Engineer: The target is adenylyl-sulfate kinase from Bacteroidota: MGLIFQFCGLSGAGKTTLANALSDELQAKGYRVKVIDGDVYRQTLCKDLGFSRADRIENVSRLGIYAASLREEFDFIFIAVINPYEEGREVVRRSCCAKLVWIKCEIEILINRDTKGLYHKALLPDGHPDKIYNLTGLNDVFEIPVAADLVIDTDLLSIEDSLLTAIDFIVGDLMLDL

The starting design is a 64-residue minibinder: QTPYQQYYEKLYPAFEAFLPKLQAVNARLRGKLSDKELEQKSNKMIVQFYKEFREQAAAEAAAQ

Backbone model:
Amino acid sequence: MGLIFQFCGLSGAGKTTLANALSDELQAKGYRVKVIDGDVYRQTLCKDLGFSRADRIENVSRLGIYAASLREEFDFIFIAVINPYEEGREVVRRSCCAKLVWIKCEIEILINRDTKGLYHKALLPDGHPDKIYNLTGLNDVFEIPVAADLVIDTDLLSIEDSLLTAIDFIVGDLMLDL
Amino acid sequence: QTPYQQYYEKLYPAFEAFLPKLQAVNARLRGKLSDKELEQKSNKMIVQFYKEFREQAAAEAAAQ
């Protein structure tokens, strides 16, 4: 049965980057890996969901059930999604035994980096045609995880050190002699 | 027990009943559909599951 991990964290914190790096490393070792990127699945599985609390929780719940449906086909499944509420993290934990990895980055760092241009748009004045009103961490709540199984602070760790930390956590017991 | 607790306590058994059906469809069609086609079918089944679950939950709330 494949192992399922849910990554949570603010937009731009490095969730997808780390999930893809893990996938590349594990696939190079012959493992079957699936990355479920929340932004990608908002165009398909979650296309009908908005940004209310209930919709954000159902969003991650749908990703969880899809991940669970793939457990016999993959050795590792990574769910990379903001997942801003403890309730959503618990739904995924209960429904597919997914351990929680918090990809932590201070919002001030994310605002300064603004790699996707979203933080600048969220900070525009009300009424500006380009302003967004639903960015988690500024407009909408991100509840601080109280029970994450691993915390990776991307303020402090390089992508390489983040990858090494995640590998040790994810595959420690399963990295028996190949 | 709050309405959130009641909703999720009903969701988990429904999910447990649904998941084997989804897995069985995937097992039957693996190798007969492309990976993309099978994902699209899985997506439709999941969306339909939540639609039906929400409709049932709403019907029960209205009956109280």
């Amino acid at each position: 049965m494949g192992l399922i991990f849910q990554f949570c964290g603010l937009s731009g914190a490095g969730k997808t980057t780390l999930a893809n790096a893990l996938s590349d490393e594990l696939q190079a070792k012959g493992y079957r890996v699936k990355v479920i990127d929340g932004d990608v699945y908002r165009q398909t599985l979650c296309k009908d969901l908005g940004f209310s609390r209930a919709d954000r929780i159902e969003n991650v719940s749908r990703l969880g059930i899809y991940a669970a449906s793939l457990r016999e086909e993959f050795d590792f499944i990574f769910i990379a999604v903001i997942n801003p509420y403890e309730e959503g993290r618990e739904v995924v934990r209960r429904s597919c035994c997914a351990k929680l990895v918090w990809i932590k980055c201070e919002i001030e760092i994310l605002i300064n980096r603004d790699t996707k241009g979203l933080y600048h748009k969220a900070l525009l004045p009300d009424g500006h045609p380009d302003k967004i009103y639903n960015l988690t961490g500024l407009n909408d709540v991100f509840e601080i995880p109280v029970a994450a199984d691993l915390v990776i602070d991307t303020d402090l760790l390089s992508i390489e050190d983040s990858l090494l930390t995640a590998i040790d956590f994810i595959v420690g017991d399963l990295m028996l002699d190949l | 027990q709050t309405p959130y607790q009641q909703y999720y306590e009903k969701l988990y058994p429904a999910f447990e009943a649904f998941l084997p059906k989804l897995q069985a469809v995937n097992a039957r069609l693996r190798g007969k559909l492309s990976d993309k086609e099978l994902e699209q079918k899985s997506n439709k089944m999941i969306v339909q599951f939540y639609k039906e679950f929400r409709e049932q939950a709403a019907a029960e709330a209205a009956a109280q």

Where does it sit?

Analyst: Its two helices lie on a mostly helical face of the kinase. Binder helix 1 runs from target E87, V91 and R94 past I65 to A68 and S69, and the following loop reaches target E73. Helix 2 covers target Y41, L45, Y66, R62 and E58. All structures and effects on binding here are computed predictions, not measurements.

Engineer: What happens with Q23→S, N26→L and S42→Y together?

Analyst: This mutant is predicted to bind far worse than the start, which remains the running best. Beforehand, binder Q23 hydrogen-bonds to the backbone of target A68, N26 grazes target S69 and E73, and S42 rests against target Y66. A tyrosine may be too bulky at 42, but the mutant cannot be placed reliably, and no single edit can be blamed.

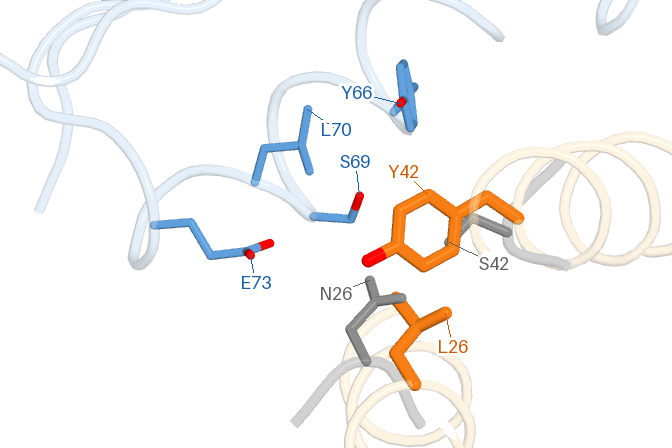
Binder edits S42→Y and N26→L are shown with old side chains in gray, new ones in orange, and target Y66, S69, L70 and E73 in blue. The close-ups each come from a single predicted structure, whose polar contacts are dashed; the text follows the consensus of the predictions, so the two can differ.

Engineer: How about Y12→R, V25→E and R30→K?

Analyst: The combination is inferior by the score and is dropped. Binder Y12 lies against target V91 and R94, whereas the arginine finds no lasting partner, and binder E9 loses its salt bridge to R94. Repulsion between the arginines could contribute. Binder K30 preserves the loop's salt bridge to target E73, and position 25 has no stable contact either way.

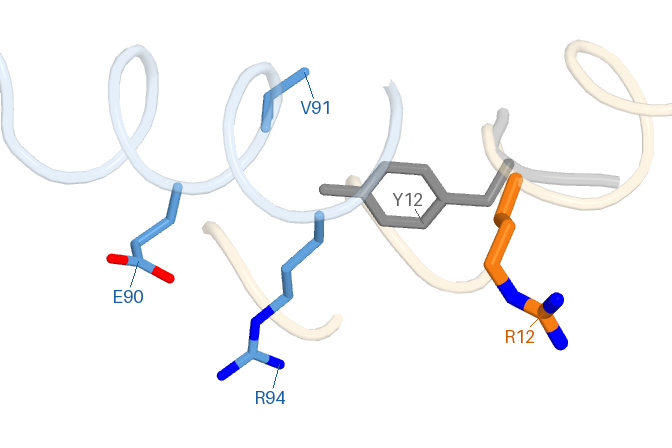
Binder Y12→R is shown with target E90, V91 and R94.

Engineer: And Y12→R with Q23→R and D35→S?

Analyst: That mutant is also predicted to bind worse, so the start stays. Binder R12 only brushes target S95, and E9 again parts from target R94. Binder R23 keeps the backbone hydrogen bond but sits near the positive target R71, while position 35 stays off the interface. The shared Y12→R is a reasonable suspect, though neither mutant isolates it.

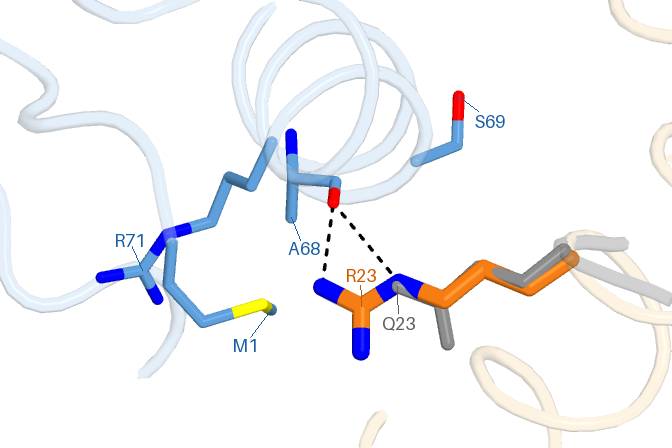
Binder Q23→R appears beside target M1, A68, S69 and R71.

Engineer: What do N26→L, R30→Y and E39→W do?

Analyst: They make a design that is far inferior by the score, and none is kept. The edits remove the charge that pairs binder R30 with target E73, and the carboxylate through which binder E39 hydrogen-bonds to target Y41 and Y66. Leucine at 26 offers E73 no polar partner either. These are only possible causes, since the mutant has no dependable modelled placement.

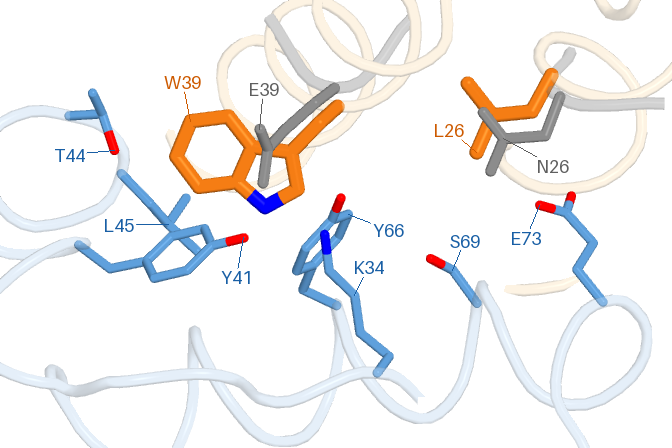
Binder E39→W and N26→L, laid onto the earlier design's pose, are shown with target K34, Y41, Y66, S69 and E73.

Engineer: What about N26→R alone?

Analyst: It is predicted to bind far better and becomes the running best. Where the asparagine on helix 1 hardly reaches the target, the arginine lies along target S69 and L70 and forms a salt bridge with E73. Its length and charge probably both help, letting it join binder R30 at the same glutamate.

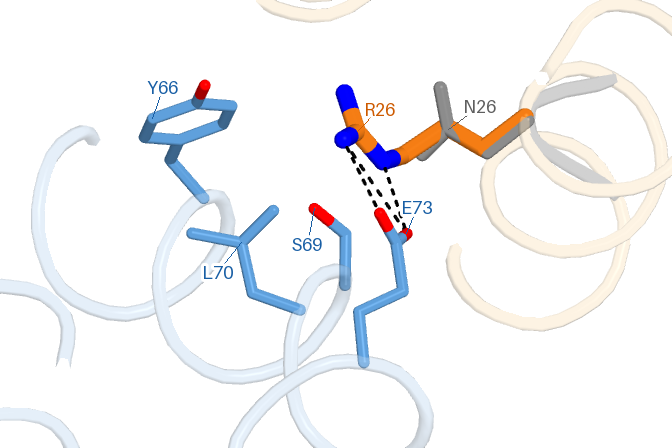
Binder N26→R is drawn with target Y66, S69, L70 and E73.

Engineer: With R26 in place, how does E39→F fare?

Analyst: Predicted binding is worse, so E39 stays. In the running best, this helix 2 glutamate forms a salt bridge with target K34 and hydrogen-bonds to Y41 and Y66. Phenylalanine touches those tyrosines and target T44 but cannot make the polar bonds, and binder R26 also slips off target L70. Nonpolar contact seems a poor substitute here.

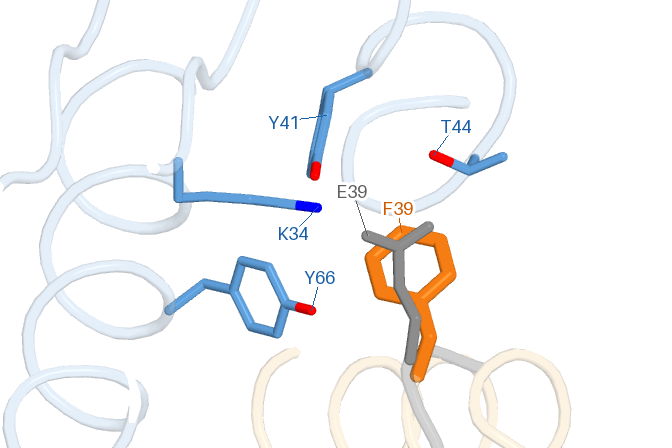
Binder E39→F is shown among target K34, Y41, T44 and Y66.

Engineer: And R54→L, further along helix 2?

Analyst: The mutant is about level by the score and is not carried forward. Binder R54 pairs with target E58 but also lies near the positive R62. Leucine scarcely reaches E58, so an attraction and a repulsion vanish together and may cancel. Elsewhere, binder Y8 gains a hydrogen bond to target E87 while leaving I57, and binder E9 loses its salt bridge.

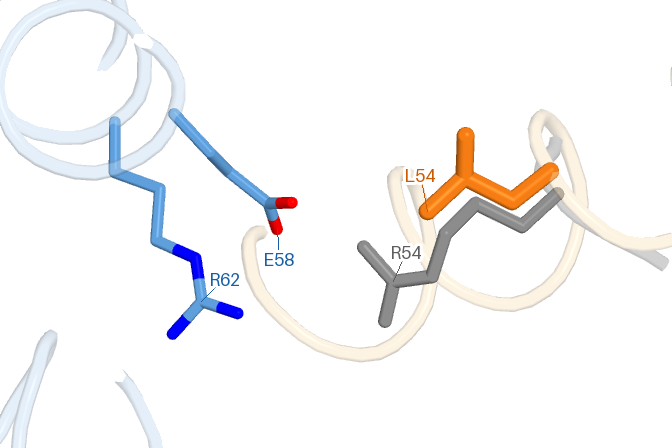
Binder R54→L appears with target E58 and R62.

Engineer: What does N43→D give?

Analyst: A mutant predicted to bind worse, so N43 is retained. Both side chains touch target L45, but nearby binder E39 loses its salt bridge to target K34. An extra negative charge one helical turn from E39 may disturb that arrangement, or be costly to bury against a leucine.

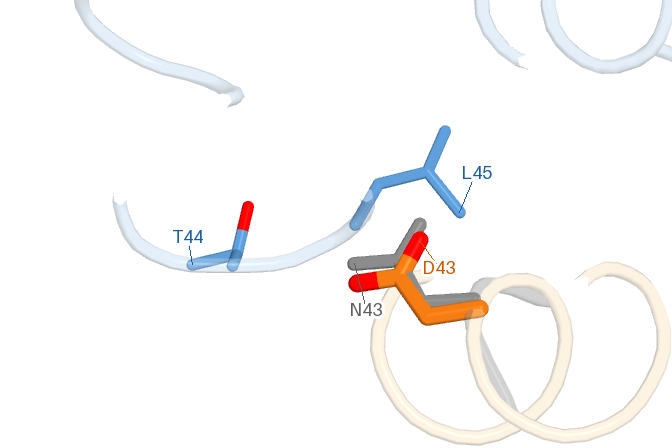
Binder N43→D is drawn beside target T44 and L45.

Engineer: How about F15→Q on helix 1?

Analyst: This one is superior by the score, and Q15 joins R26 in the running best. The phenylalanine sits against target I65 and S95. Glutamine still touches I65 and adds hydrogen bonds to target S61 and S95, although binder F49 loses contact with I65. An amide probably suits this spot because it can satisfy serine hydroxyls that a phenyl ring can only cover.

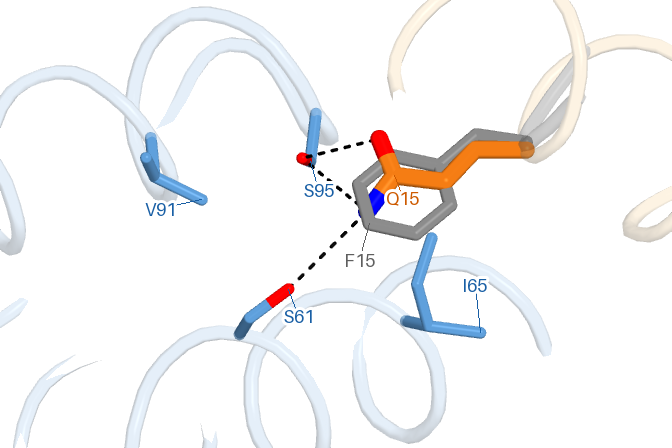
Binder F15→Q is shown with target S61, I65, V91 and S95.

Engineer: What happens with Y4→E, A17→V and Y50→M?

Analyst: Together they are predicted to bind better, and all three enter the running best. Binder Y4 only skims target E87, while E4 forms a salt bridge with target R53, despite lying near the negative E87. Binder M50 keeps the tyrosine's contact with target E58 but gives up R62 and the hydrogen bonds to S61. Binder Q15 shifts from target S61 and I65 toward S95, and position 17 has no settled contact before or after. The new salt bridge is a plausible cause, but the edits cannot be separated.

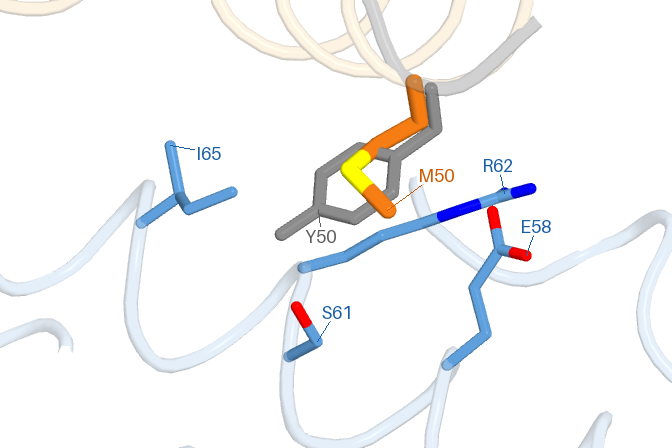
Binder Y50→M appears with target E58, S61, R62 and I65.

Engineer: Back at position 43, what about N43→M?

Analyst: Predicted binding is essentially unchanged, and the running best keeps N43. Methionine extends the contact from target L45 to Y41 and T44, but binder E39 stops packing against Y41, so the gain may be offset. With the aspartate result, this suggests that the position tolerates neutral side chains more readily than a negative one.

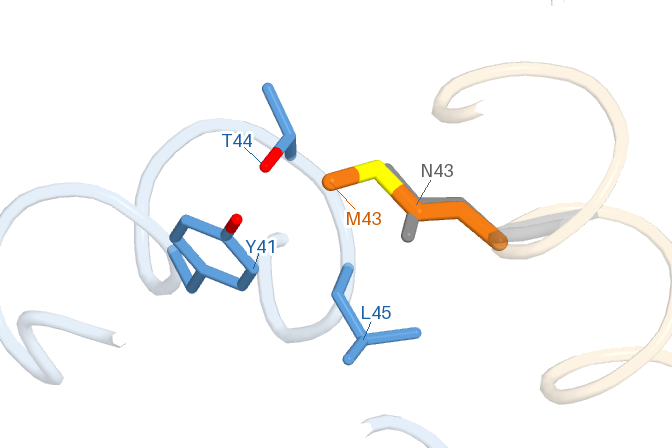
Binder N43→M is drawn with target Y41, T44 and L45.

Engineer: And Q23→M?

Analyst: By the score it is roughly a tie, so Q23 remains. Methionine gives up the hydrogen bond to the backbone of target A68, stays on S69 and reaches E72. Either that bond contributes little or the new contact makes up for it.

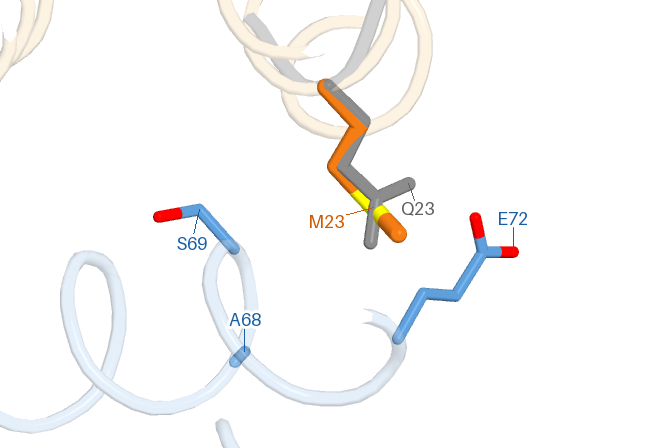
Binder Q23→M is shown beside target A68, S69 and E72.

Engineer: How does I46→Q compare?

Analyst: It is predicted to bind far worse and is set aside. Binder I46, in the middle of helix 2, nestles among target L45, R62, I65 and Y66. Glutamine hydrogen-bonds to the backbone of R62 but loses Y66, while binder F49 comes off target I65 and binder E4 off target E87. Burying an amide in this largely hydrophobic patch probably costs more than the hydrogen bond returns.

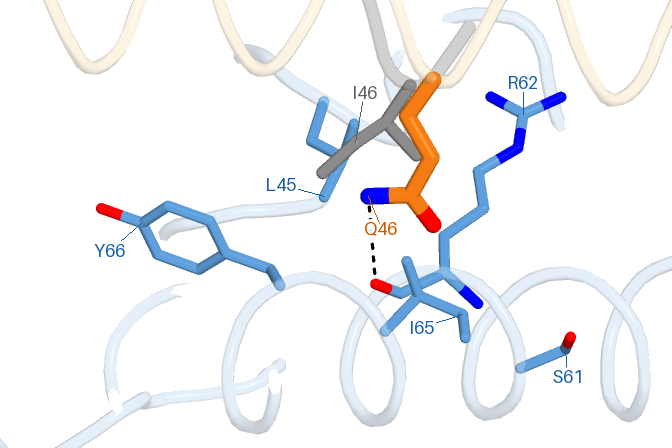
Binder I46→Q appears among target L45, S61, R62, I65 and Y66.

Engineer: What about L22→Q?

Analyst: It makes no clear difference to predicted binding, and L22 stays. Both side chains rest on target S69 from helix 1. That small polar residue apparently accepts either neighbour.

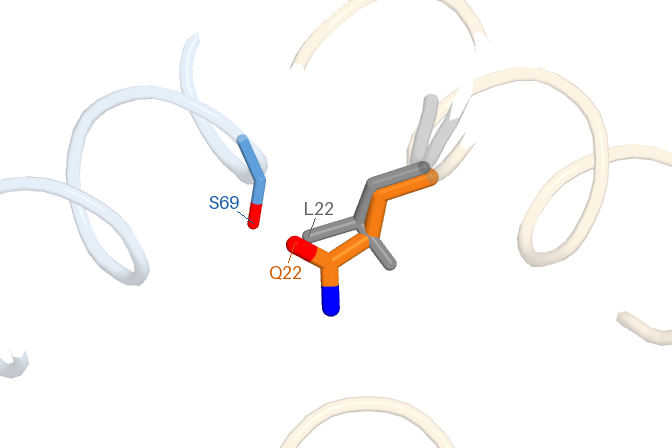
Binder L22→Q is drawn next to target S69.

Engineer: And Y12→F?

Analyst: The two designs are comparable by the score, so Y12 is kept. Phenylalanine lies against target V91 and R94 just as tyrosine does, which suggests that the ring supplies the contact and the hydroxyl is dispensable.

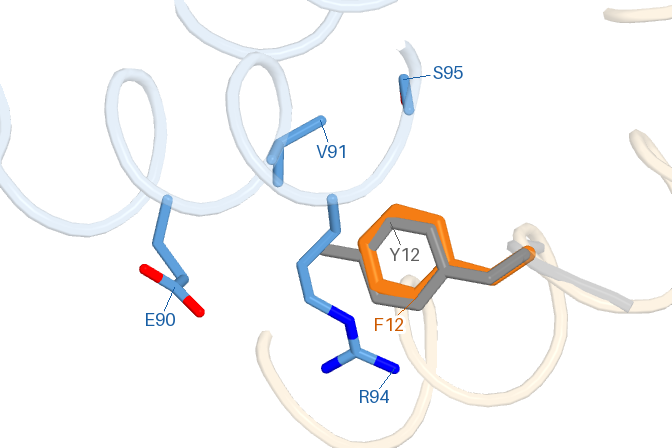
Binder Y12→F is shown with target E90, V91, R94 and S95.

Engineer: Which design is best overall?

Analyst: The one carrying Y4→E, F15→Q, A17→V, N26→R and Y50→M. It is predicted to bind far better than the start, with a confidently modelled interface. Its sequence is: QTPEQQYYEKLYPAQEVFLPKLQAVRARLRGKLSDKELEQKSNKMIVQFMKEFREQAAAEAAAQ

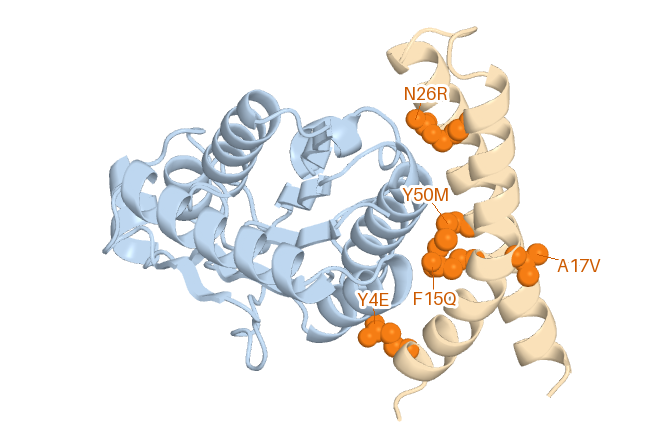
The whole final complex is shown with the target in pale blue, the binder in pale orange, and side chains that differ from the start as orange spheres.

Engineer: So what does this target want from a binder?

Analyst: The predictions favor a hydrophobic centre with well-matched polar groups around it. The clearest preferences are isoleucine at binder 46 against target L45, I65 and Y66, a long positive side chain at 26 reaching target E73, and glutamate at 39 for target K34, Y41 and Y66. Glutamine is favored over phenylalanine at 15, beside target S95. An aromatic ring at 12 appears to suit target V91 and R94, while binder E4, V17 and M50 are supported only as a set.

Binder positions 22, 23 and 54 each tolerate a different neutral side chain without predicted gain, as does 43. The predictions argue against glutamine at 46, phenylalanine at 39 and negative charge at 43. Arginine at 12 and leucine at 26 also look risky, though both appear only alongside other edits.